Side-chain replacements in a minibinder against a P2-family phage tail tube protein

A phenylalanine flanked by methionines marked the site on the target, a contractile tail tube protein of the P2 phage family. It lay on a patch of strands with charged residues and loops around it. All structures and binding effects described here came from computation, and none is an experimental finding.

Target sequence: MKRRIGEVIQECNVYIDGQGYLGVVRNLKLPDIEQEMIETKGVLSANYGSGVLKPLEISFKLSVVDPVLYAAFFHTTYSTIKAPILFRESVHQGGDNHGISAEIMGEFISLNESDHESGKEVEVEVKMAVHFYMQRRNKIPIITYDHKNTILMINGIDLMSGVRSNLTI

Starting binder: MKKILKKFVKFFEKHGEELDEEDKEILGDFFFEVRAEKLTEESKKVILKLFKKYPKYYKEMKEELNQ

Predicted complex (target, then binder):
């Protein structure tokens, strides 16, 4: 049995409305894919999958306050045209590097600034509801999620084909 | 637009294991560009070149892209 080597995030960049934020991305939480569970009760209790996913969310933190962020908040909240947000990460593993990327479309949930203090970085936390999500590893799509079109593809497998067929969509 | 994305998902599921990494990247780029309403004439040429390897899909995709 060979030892598995962990992955280490080296650097993260984000593009919002064409503006890059290299060097100031402090945290990125990519969407979790979670199923709602149904508990059965009886002499024995267990959780079973509902077949329904929880809403996808993303959060990230920047160490700059930029008018582009506030403009993006208004456009995704009050406009029907939603600009994508692009994440790029470099990952080190076992002496080699590879890329993780995410392409996100959705709506801003919140945009929160930290307290402004002399001698400390400003921190802006962004949370978004995710309506479209493509995760790639070395440019290859491994997750494609599109709520509007009822698509969930993971590792090349279309998990929503039956649902679309049953709904005649 | 919805129709073309669903056709892409079916194509990728059916043929994905026989695609090389470059073709998978092209399909991902195309999907994203269609969904983001950023599809260009150059992107259309790239995706149609890929589908020439799959004649069954080429004619249908060409018609969808030229609407």
């Amino acid at each position: 049995m060979k030892r598995r080597i962990g992955e280490v995030i080296q650097e993260c960049n984000v593009y919002i409305d064409g503006q890059g934020y290299l060097g100031v991305v402090r945290n990125l939480k990519l969407p979790d894919i979670e199923q709602e569970m149904i508990e059965t009760k009886g002499v024995l209790s267990a959780n079973y999958g509902s077949g329904v996913l929880k809403p996808l969310e993303i959060s990230f933190k920047l160490s700059v306050v930029d008018p582009v962020l506030y403009a993006a908040f208004f456009h995704t909240t009050y406009s029907t045209i939603k600009a994508p947000i692009l994440f790029r990460e470099s990952v080190h593993q076992g002496g080699d590097n590879h890329g993780i990327s995410a392409e996100i479309m959705g709506e801003f949930i919140s945009l929160n600034e930290s307290d402004h203090e002399s001698g400390k970085e400003v921190e802006v936390e962004v949370k978004m509801a995710v309506h479209f999500y493509m995760q790639r590893r070395n440019k290859i799509p491994i997750i494609t999620y599109d709520h509007k079109n009822t698509i969930l593809m993971i590792n090349g497998i279309d998990l929503m084909s039956g649902v679309r067929s049953n709904l005649t969509i | 637009m919805k129709k073309i994305l669903k056709k892409f998902v079916k194509f990728f599921e059916k043929h994905g294991e026989e695609l090389d990494e470059e073709d998978k990247e092209i399909l991902g780029d195309f999907f994203f560009e269609v969904r983001a309403e950023k599809l260009t004439e150059e992107s259309k040429k790239v995706i149609l070149k890929l589908f020439k390897k799959y004649p069954k899909y080429y004619k249908e995709m060409k018609e969808e892209l030229n609407q």

That phenylalanine was F132. The binder had 67 residues, and every residue numbered higher than that below belongs to the target. The binder's second helix laid F31, F32 and R35 against F132, while its first helix rested V9 and F12 on M153. Each candidate was built from the parent sequence, meaning the best design up to that point, and compared with it.

With V9K/K24E/E25Q/A36I in place, predicted binding was far weaker than for the parent sequence. No reliable pose emerged, so only the old contacts were known: V9 on I151, M153 and D158, K24 on I140, E25 on K139 and A36 on M105. A lysine on the largely nonpolar patch under V9 may have been costly, but the four replacements could not be separated.

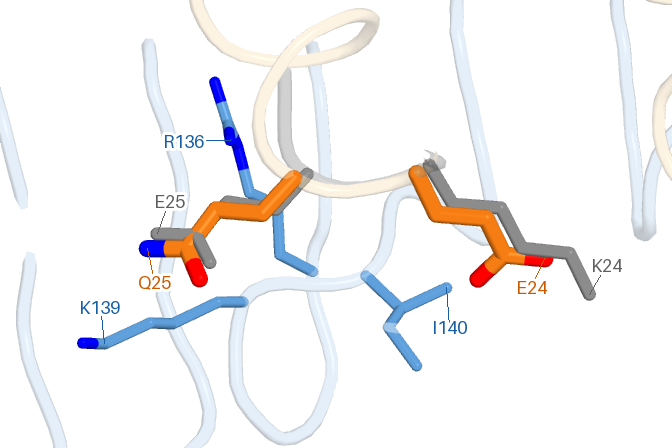
E25Q and K24E laid onto the earlier design's pose near R136, K139 and I140, with old side chains gray, new ones orange and target residues blue. Only one of the repeated predictions is pictured each time, with dashes for its possible hydrogen bonds; the discussion ignores those that don't recur across predictions.

Once E25H/F32A/R35V/A36V was made, the modelled interaction was badly undermined. The binder could not be placed with confidence. F32 had covered P84, L86, E103 and F132, and R35 had lain along M105 and F132 while forming a salt bridge with D146. Alanine and valine probably left much of that surface bare.

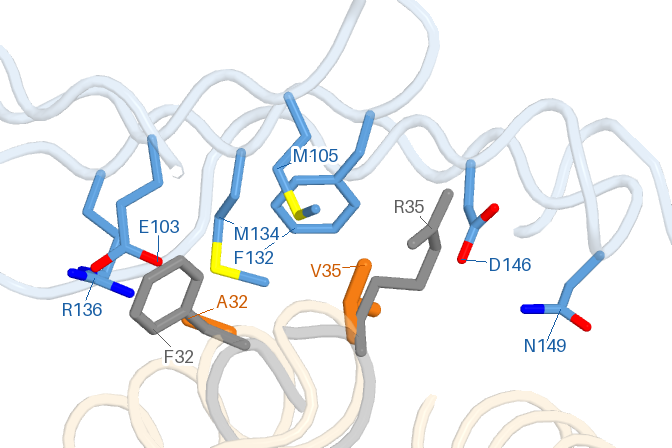
R35V and F32A with target residues E103, M105, F132 and D146.

The L5T/K6L/E25M/F31V variant's computed affinity sank far below that of the parent sequence, and its pose was uncertain. F31 had spanned F132, M134, T144 and I151, a stretch that a short, branched valine would struggle to cover. K6 had also rested on R164 and I169, whereas L5 had only grazed the target.

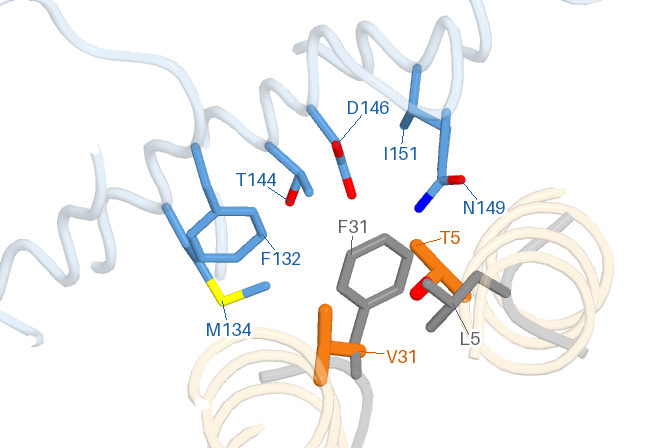
F31V and L5T with target residues F132, M134, T144, N149 and I151.

Once K6R/F12W/K24E/F31L was in the sequence, predicted affinity was much lower. There was no dependable complex to inspect. Leucine kept position 31 hydrophobic but gave up the flat ring, and tryptophan added bulk where F12 had met M153 and G156. Either could have spoiled the fit, as could the charge reversal beside I140.

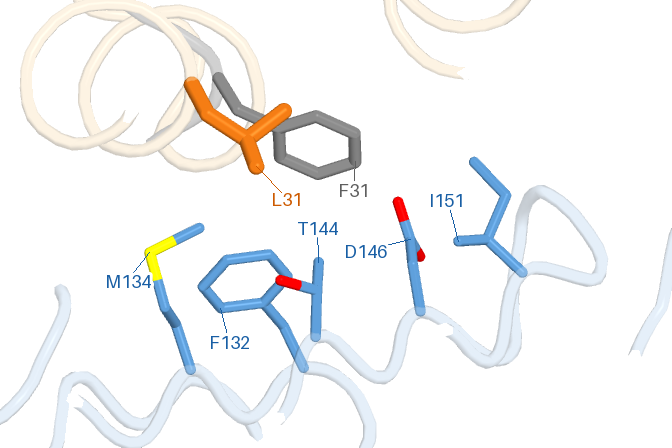
F31L laid onto the earlier design's pose among F132, M134, T144, D146 and I151.

Within the binder, the V9I/F12L/D29P/R35T change sharply decreased modelled affinity and left the binding position unresolved. D29 and R35 had formed salt bridges with R136 and D146, respectively, and neither new residue carried a charge. Proline also lacks the backbone NH that a helix needs, so it may have distorted the second helix.

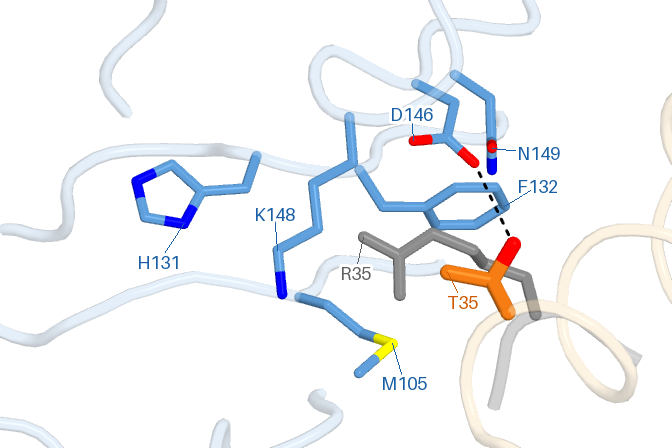
R35T with target residues M105, F132, D146 and K148.

With K2R/K24L/F31Y/R35Y in place, binding was predicted to be stronger than for the parent sequence. Y31 kept the contacts of the phenylalanine and added a hydrogen bond to D146. Y35 lay on M105, F132, D146 and K148 as the arginine had, though without the salt bridge. R2 settled against N149, L24 took over the contact with I140, and G28 lost its backbone hydrogen bond to R136.

A plausible reading was that the tyrosines covered the nonpolar surface around F132 while the Y31 hydroxyl gave D146 a new polar partner. No replacement was tested alone, and all four were carried forward.

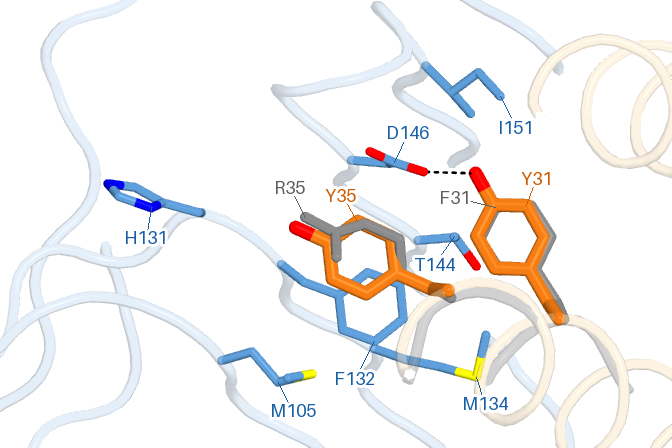
R35Y and F31Y with target residues M105, F132, M134, T144, D146 and I151.

Once F12D/F32Y was made, the predicted interaction was severely weakened, and no trustworthy pose remained. Aspartate put a negative charge where F12 had touched M153 and G156, in the neighborhood of the target's D158. Tyrosine added a hydroxyl to a ring that had sat among P84, E103, M105 and F132, where there may have been no room for it.

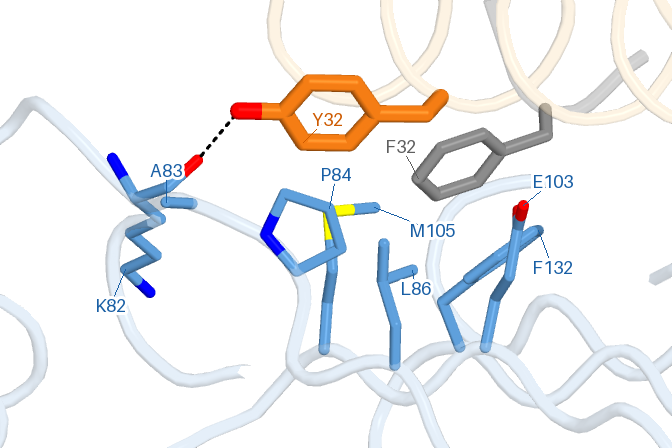
F32Y with target residues P84, L86, E103, M105 and F132.

The R2L/K6V/E25Q/D29Q variant's modelled affinity fell well short of the parent sequence's. Its placement was uncertain too. In the parent, E25 had paired with K139 and D29 with R136, and neutral glutamines could not reproduce those salt bridges. The first helix also traded R2 and K6, which had reached N149 and I169, for shorter nonpolar residues.

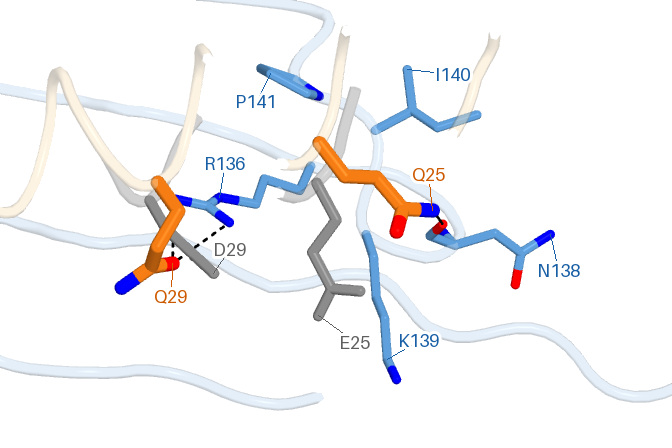
E25Q and D29Q with target residues R136, K139 and I140.

Once R2A/Y35T was in the sequence, computed affinity was far lower. T35 still touched M105 and F132 but no longer reached D146 or K148, and A2 merely brushed N149. G28 regained its hydrogen bond to R136, which evidently did not make up for the surface left uncovered by the shorter side chains.

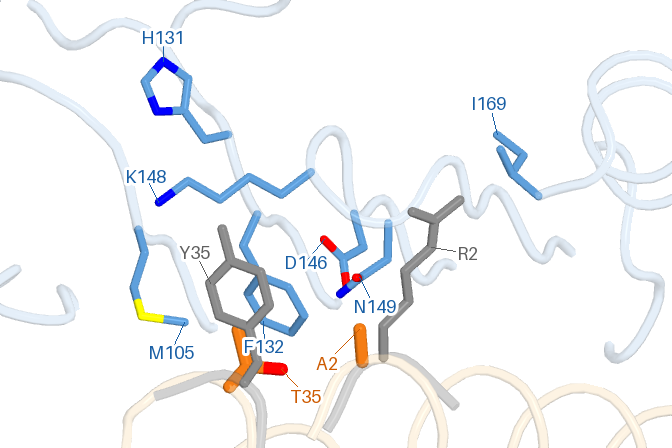
Y35T and R2A with target residues M105, F132, D146, K148 and N149.

Within the binder, the E13I/Y35F change greatly decreased predicted affinity. F35 stayed on M105, F132 and D146 but lost K148. I13 still touched D158, without the hydrogen bond that E13 had made to its backbone. V9 also came away from D158 and F12 from G156, suggesting a looser first helix. Removing the like-charge pairing of E13 and D158 was not enough to offset these changes.

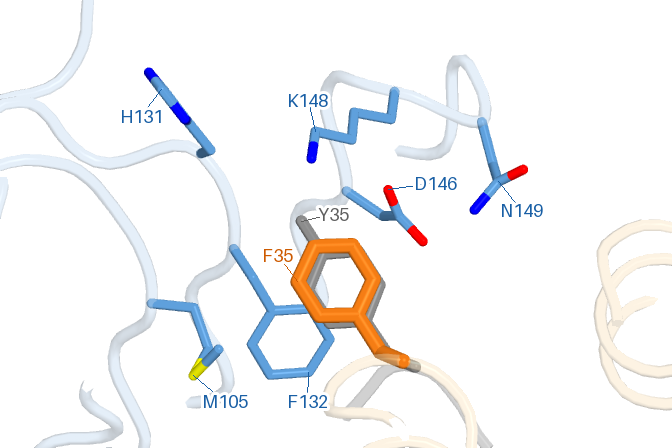
Y35F with target residues M105, F132, D146 and K148.

With F32M/Y35F in place, modelled binding was weaker than for the parent sequence. M32 kept P84, E103 and F132 and exchanged M105 for M134, so a flexible chain could occupy much of the ring's space. F35 again missed K148. That repeated loss hinted that the tyrosine hydroxyl was useful, although Y35F was never tried by itself.

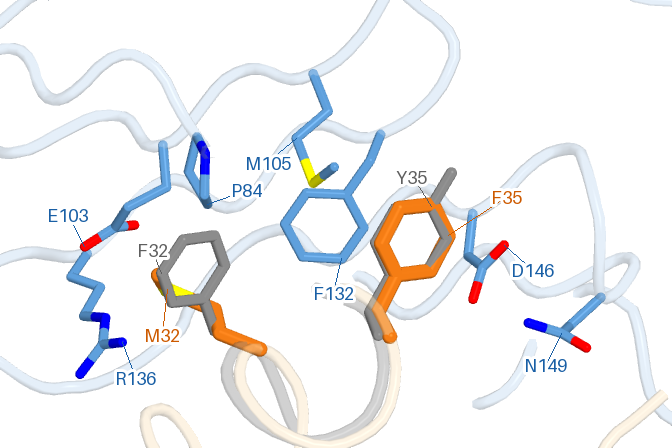
F32M and Y35F with target residues P84, E103, M105, F132 and D146.

Once D29Y/F32V was made, the computed interaction was weakened. Y29 leaned on R136 in place of the salt bridge, and V32 touched P84, E103, F132 and M134 but not M105. New contacts appeared from K6 to R164, from G28 to R136 and from A36 to P84. The lost charge pair and the smaller side chain at 32 may have outweighed them.

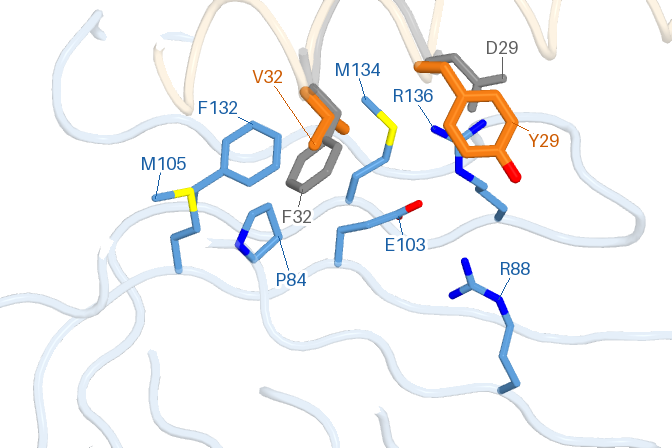
F32V and D29Y with target residues P84, E103, F132, M134 and R136.

The R2Q/Y31W variant's predicted affinity dropped far below the parent sequence's, and the binder had no convincing position on the target. Tryptophan is aromatic, but it is wider than tyrosine and holds its hydrogen-bond donor elsewhere. It may have been unable to fit among F132, M134, T144 and I151 while reaching D146. A contribution from replacing R2 beside N149 could not be excluded.

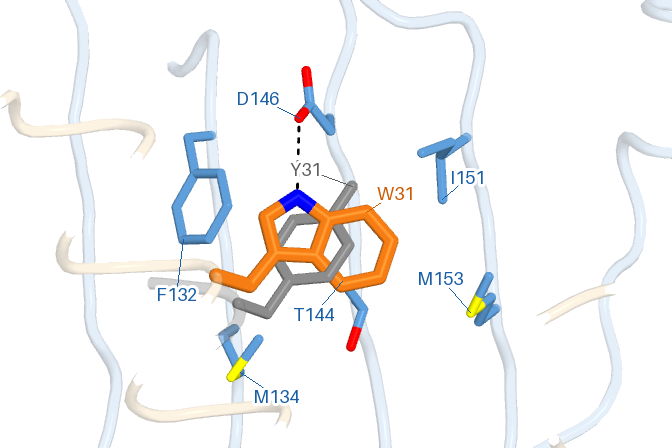
Y31W with target residues F132, M134, T144, D146 and I151.

Once L5H/F12Y/L24M/Y35M was in the sequence, modelled affinity was much lower. M35 kept F132 and made a backbone hydrogen bond with K82, but let go of M105, D146 and K148. M24 left I140 and only skimmed P141, and Y12 kept M153 but not G156. H5 gained a hydrogen bond to N149, with further gains at G28 and A36, yet the thinner packing probably mattered more.

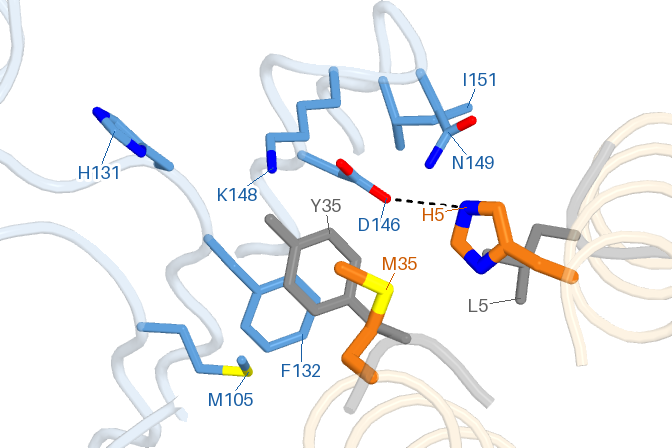
Y35M and L5H with target residues M105, F132, D146, K148 and N149.

Within the binder, the L5V/E21D change left predicted affinity about the same. V5 rested on N149, which the leucine had only grazed, and D21 stayed on I140. E13 exchanged its hydrogen bond to the D158 backbone for a salt bridge with R164, and V9 lost D158. These small shifts seemed to balance, and the parent sequence was kept.

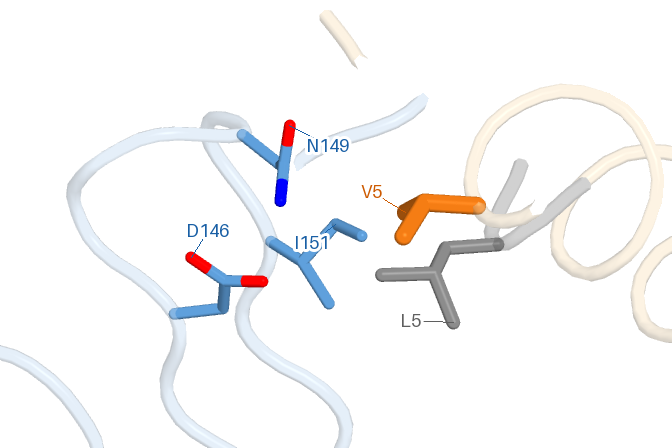
L5V with target residues D146, N149 and I151.

With F12Q/G16Q in place, computed binding was stronger than for the parent sequence. Q12 still lay on M153, so that contact did not require a ring. G16 had made no lasting contact, whereas Q16 reached G156 and hydrogen-bonded to the backbones of N155 and G156. G28 recovered its bond to R136, D29 moved clear of the like-charged E103, and F32 lost M105.

A glutamine amide suits exposed loop backbone, and replacing glycine often steadies a helix. Either effect may have helped, and the pair was carried forward together.

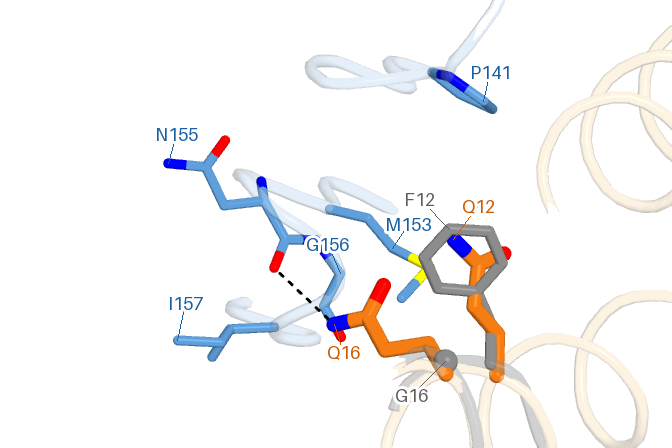
F12Q and G16Q with target residues M153, N155 and G156.

Once R2F/E21D/L24N/E25D was made, the modelled interaction was greatly weakened. F2 still touched N149 and D21 still touched I140, but N24 made only glancing contact where leucine had sat on I140. D25 gained a salt bridge with R136, while G28 lost its bond to that residue and D29 drew near E103 again. Q16 also lost its hydrogen bonds to the loop, so the cost may have been spread across both helices.

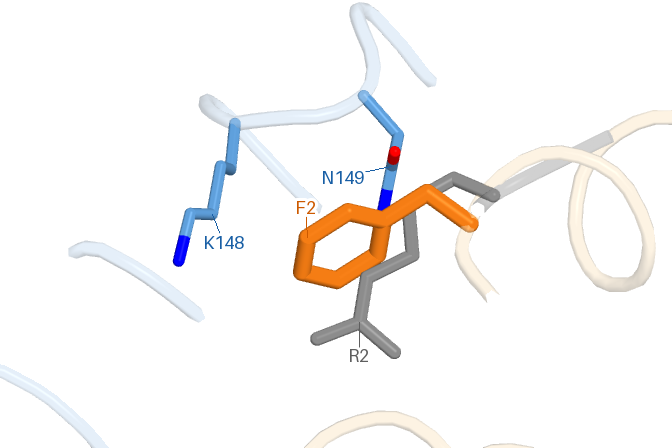
R2F with target residues K148 and N149.

The K6Y/E13S/E21D/F51L variant's predicted affinity rose above that of the parent sequence. K6 had touched only I169, whereas Y6 lay across N149, I151, R164 and I169 and hydrogen-bonded to the N149 backbone. S13 had little contact with the target, giving up the bond to the D158 backbone but also removing a negative charge near that aspartate. D21 stayed on I140, and position 51, in the third helix, made no lasting contact before or after.

R2 no longer packed against N149, though it hydrogen-bonded to that residue and to the K148 backbone, and Q16 lost its hold on G156. The broad reach of Y6 was an attractive explanation for the gain, but it was not isolated. All four replacements were carried forward.

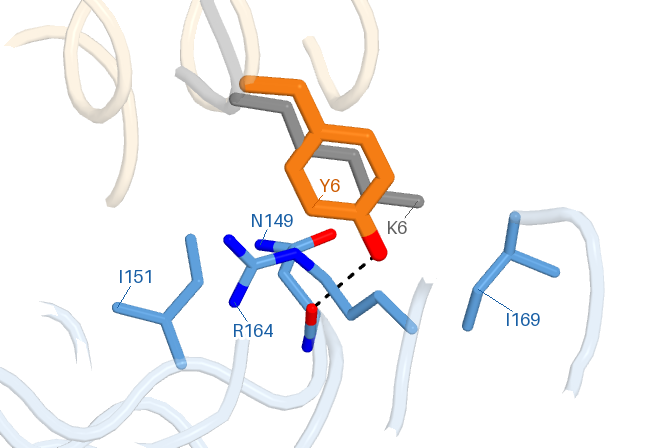
K6Y with target residues N149, I151, R164 and I169.

Once V9Y/D21G was in the sequence, computed affinity was far lower. Despite its size, Y9 touched only I151, where valine had also reached M153 and D158. G21 hardly met I140. The hydrogen bonds from R2 and Y6 to the K148–N149 loop disappeared as well, suggesting that the larger ring had pushed the first helix out of place.

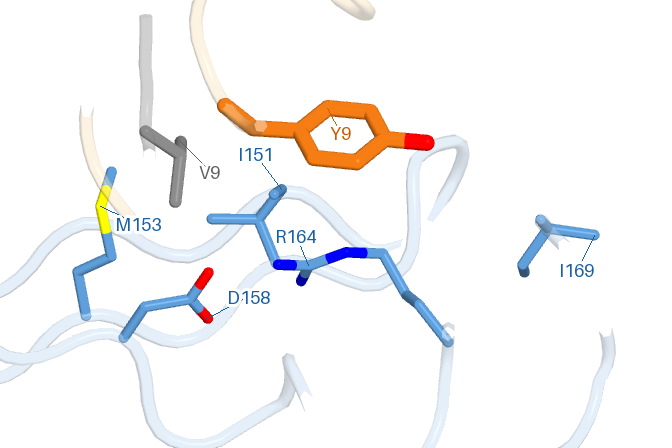
V9Y with target residues I151, M153, D158 and R164.

The best design overall combined K2R/K24L/F31Y/R35Y, F12Q/G16Q and K6Y/E13S/E21D/F51L. It was predicted to bind far better than the starting binder, and its interface was modelled with confidence.

Final binder: MRKILYKFVKFQSKHQEELDDEDLEILGDFYFEVYAEKLTEESKKVILKLLKKYPKYYKEMKEELNQ

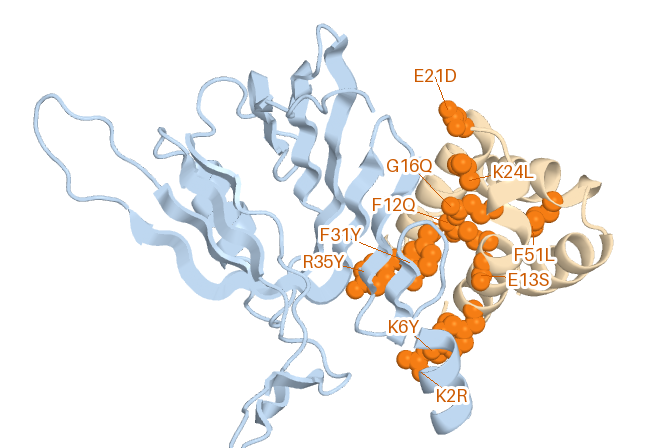
The whole final complex, with the target pale blue, the binder pale orange and side chains that differ from the start shown as orange spheres.

The predictions favored a group of aromatic residues around the target's F132: tyrosine at binder position 31 with its hydroxyl on D146, phenylalanine at 32 toward P84 and E103, and tyrosine at 35 reaching from M105 to K148. Along the first helix they favored arginine at 2 and tyrosine at 6 bonding to the K148–N149 loop, with a compact valine at 9 on I151 and M153. Glutamines at 12 and 16 were favored as a pair, although Q16 was not among the main contacts of the final design. Toward the edge, the preferred binder had leucine at 24 and an acidic side chain at 21 against I140, glutamate at 25 beside K139, and aspartate at 29 paired with R136.

The predictions went against candidates with small or nonaromatic residues at 31, 32 or 35, and also those with tryptophan at 31, tyrosine at 9 or 32, or a charge at 9 or 12. Candidates that gave up D29 fared poorly too. Because every candidate carried several replacements, these were tendencies rather than effects of single residues. On the whole, the models favored rings sized to the nonpolar patches, with polar groups placed where the target offered a partner.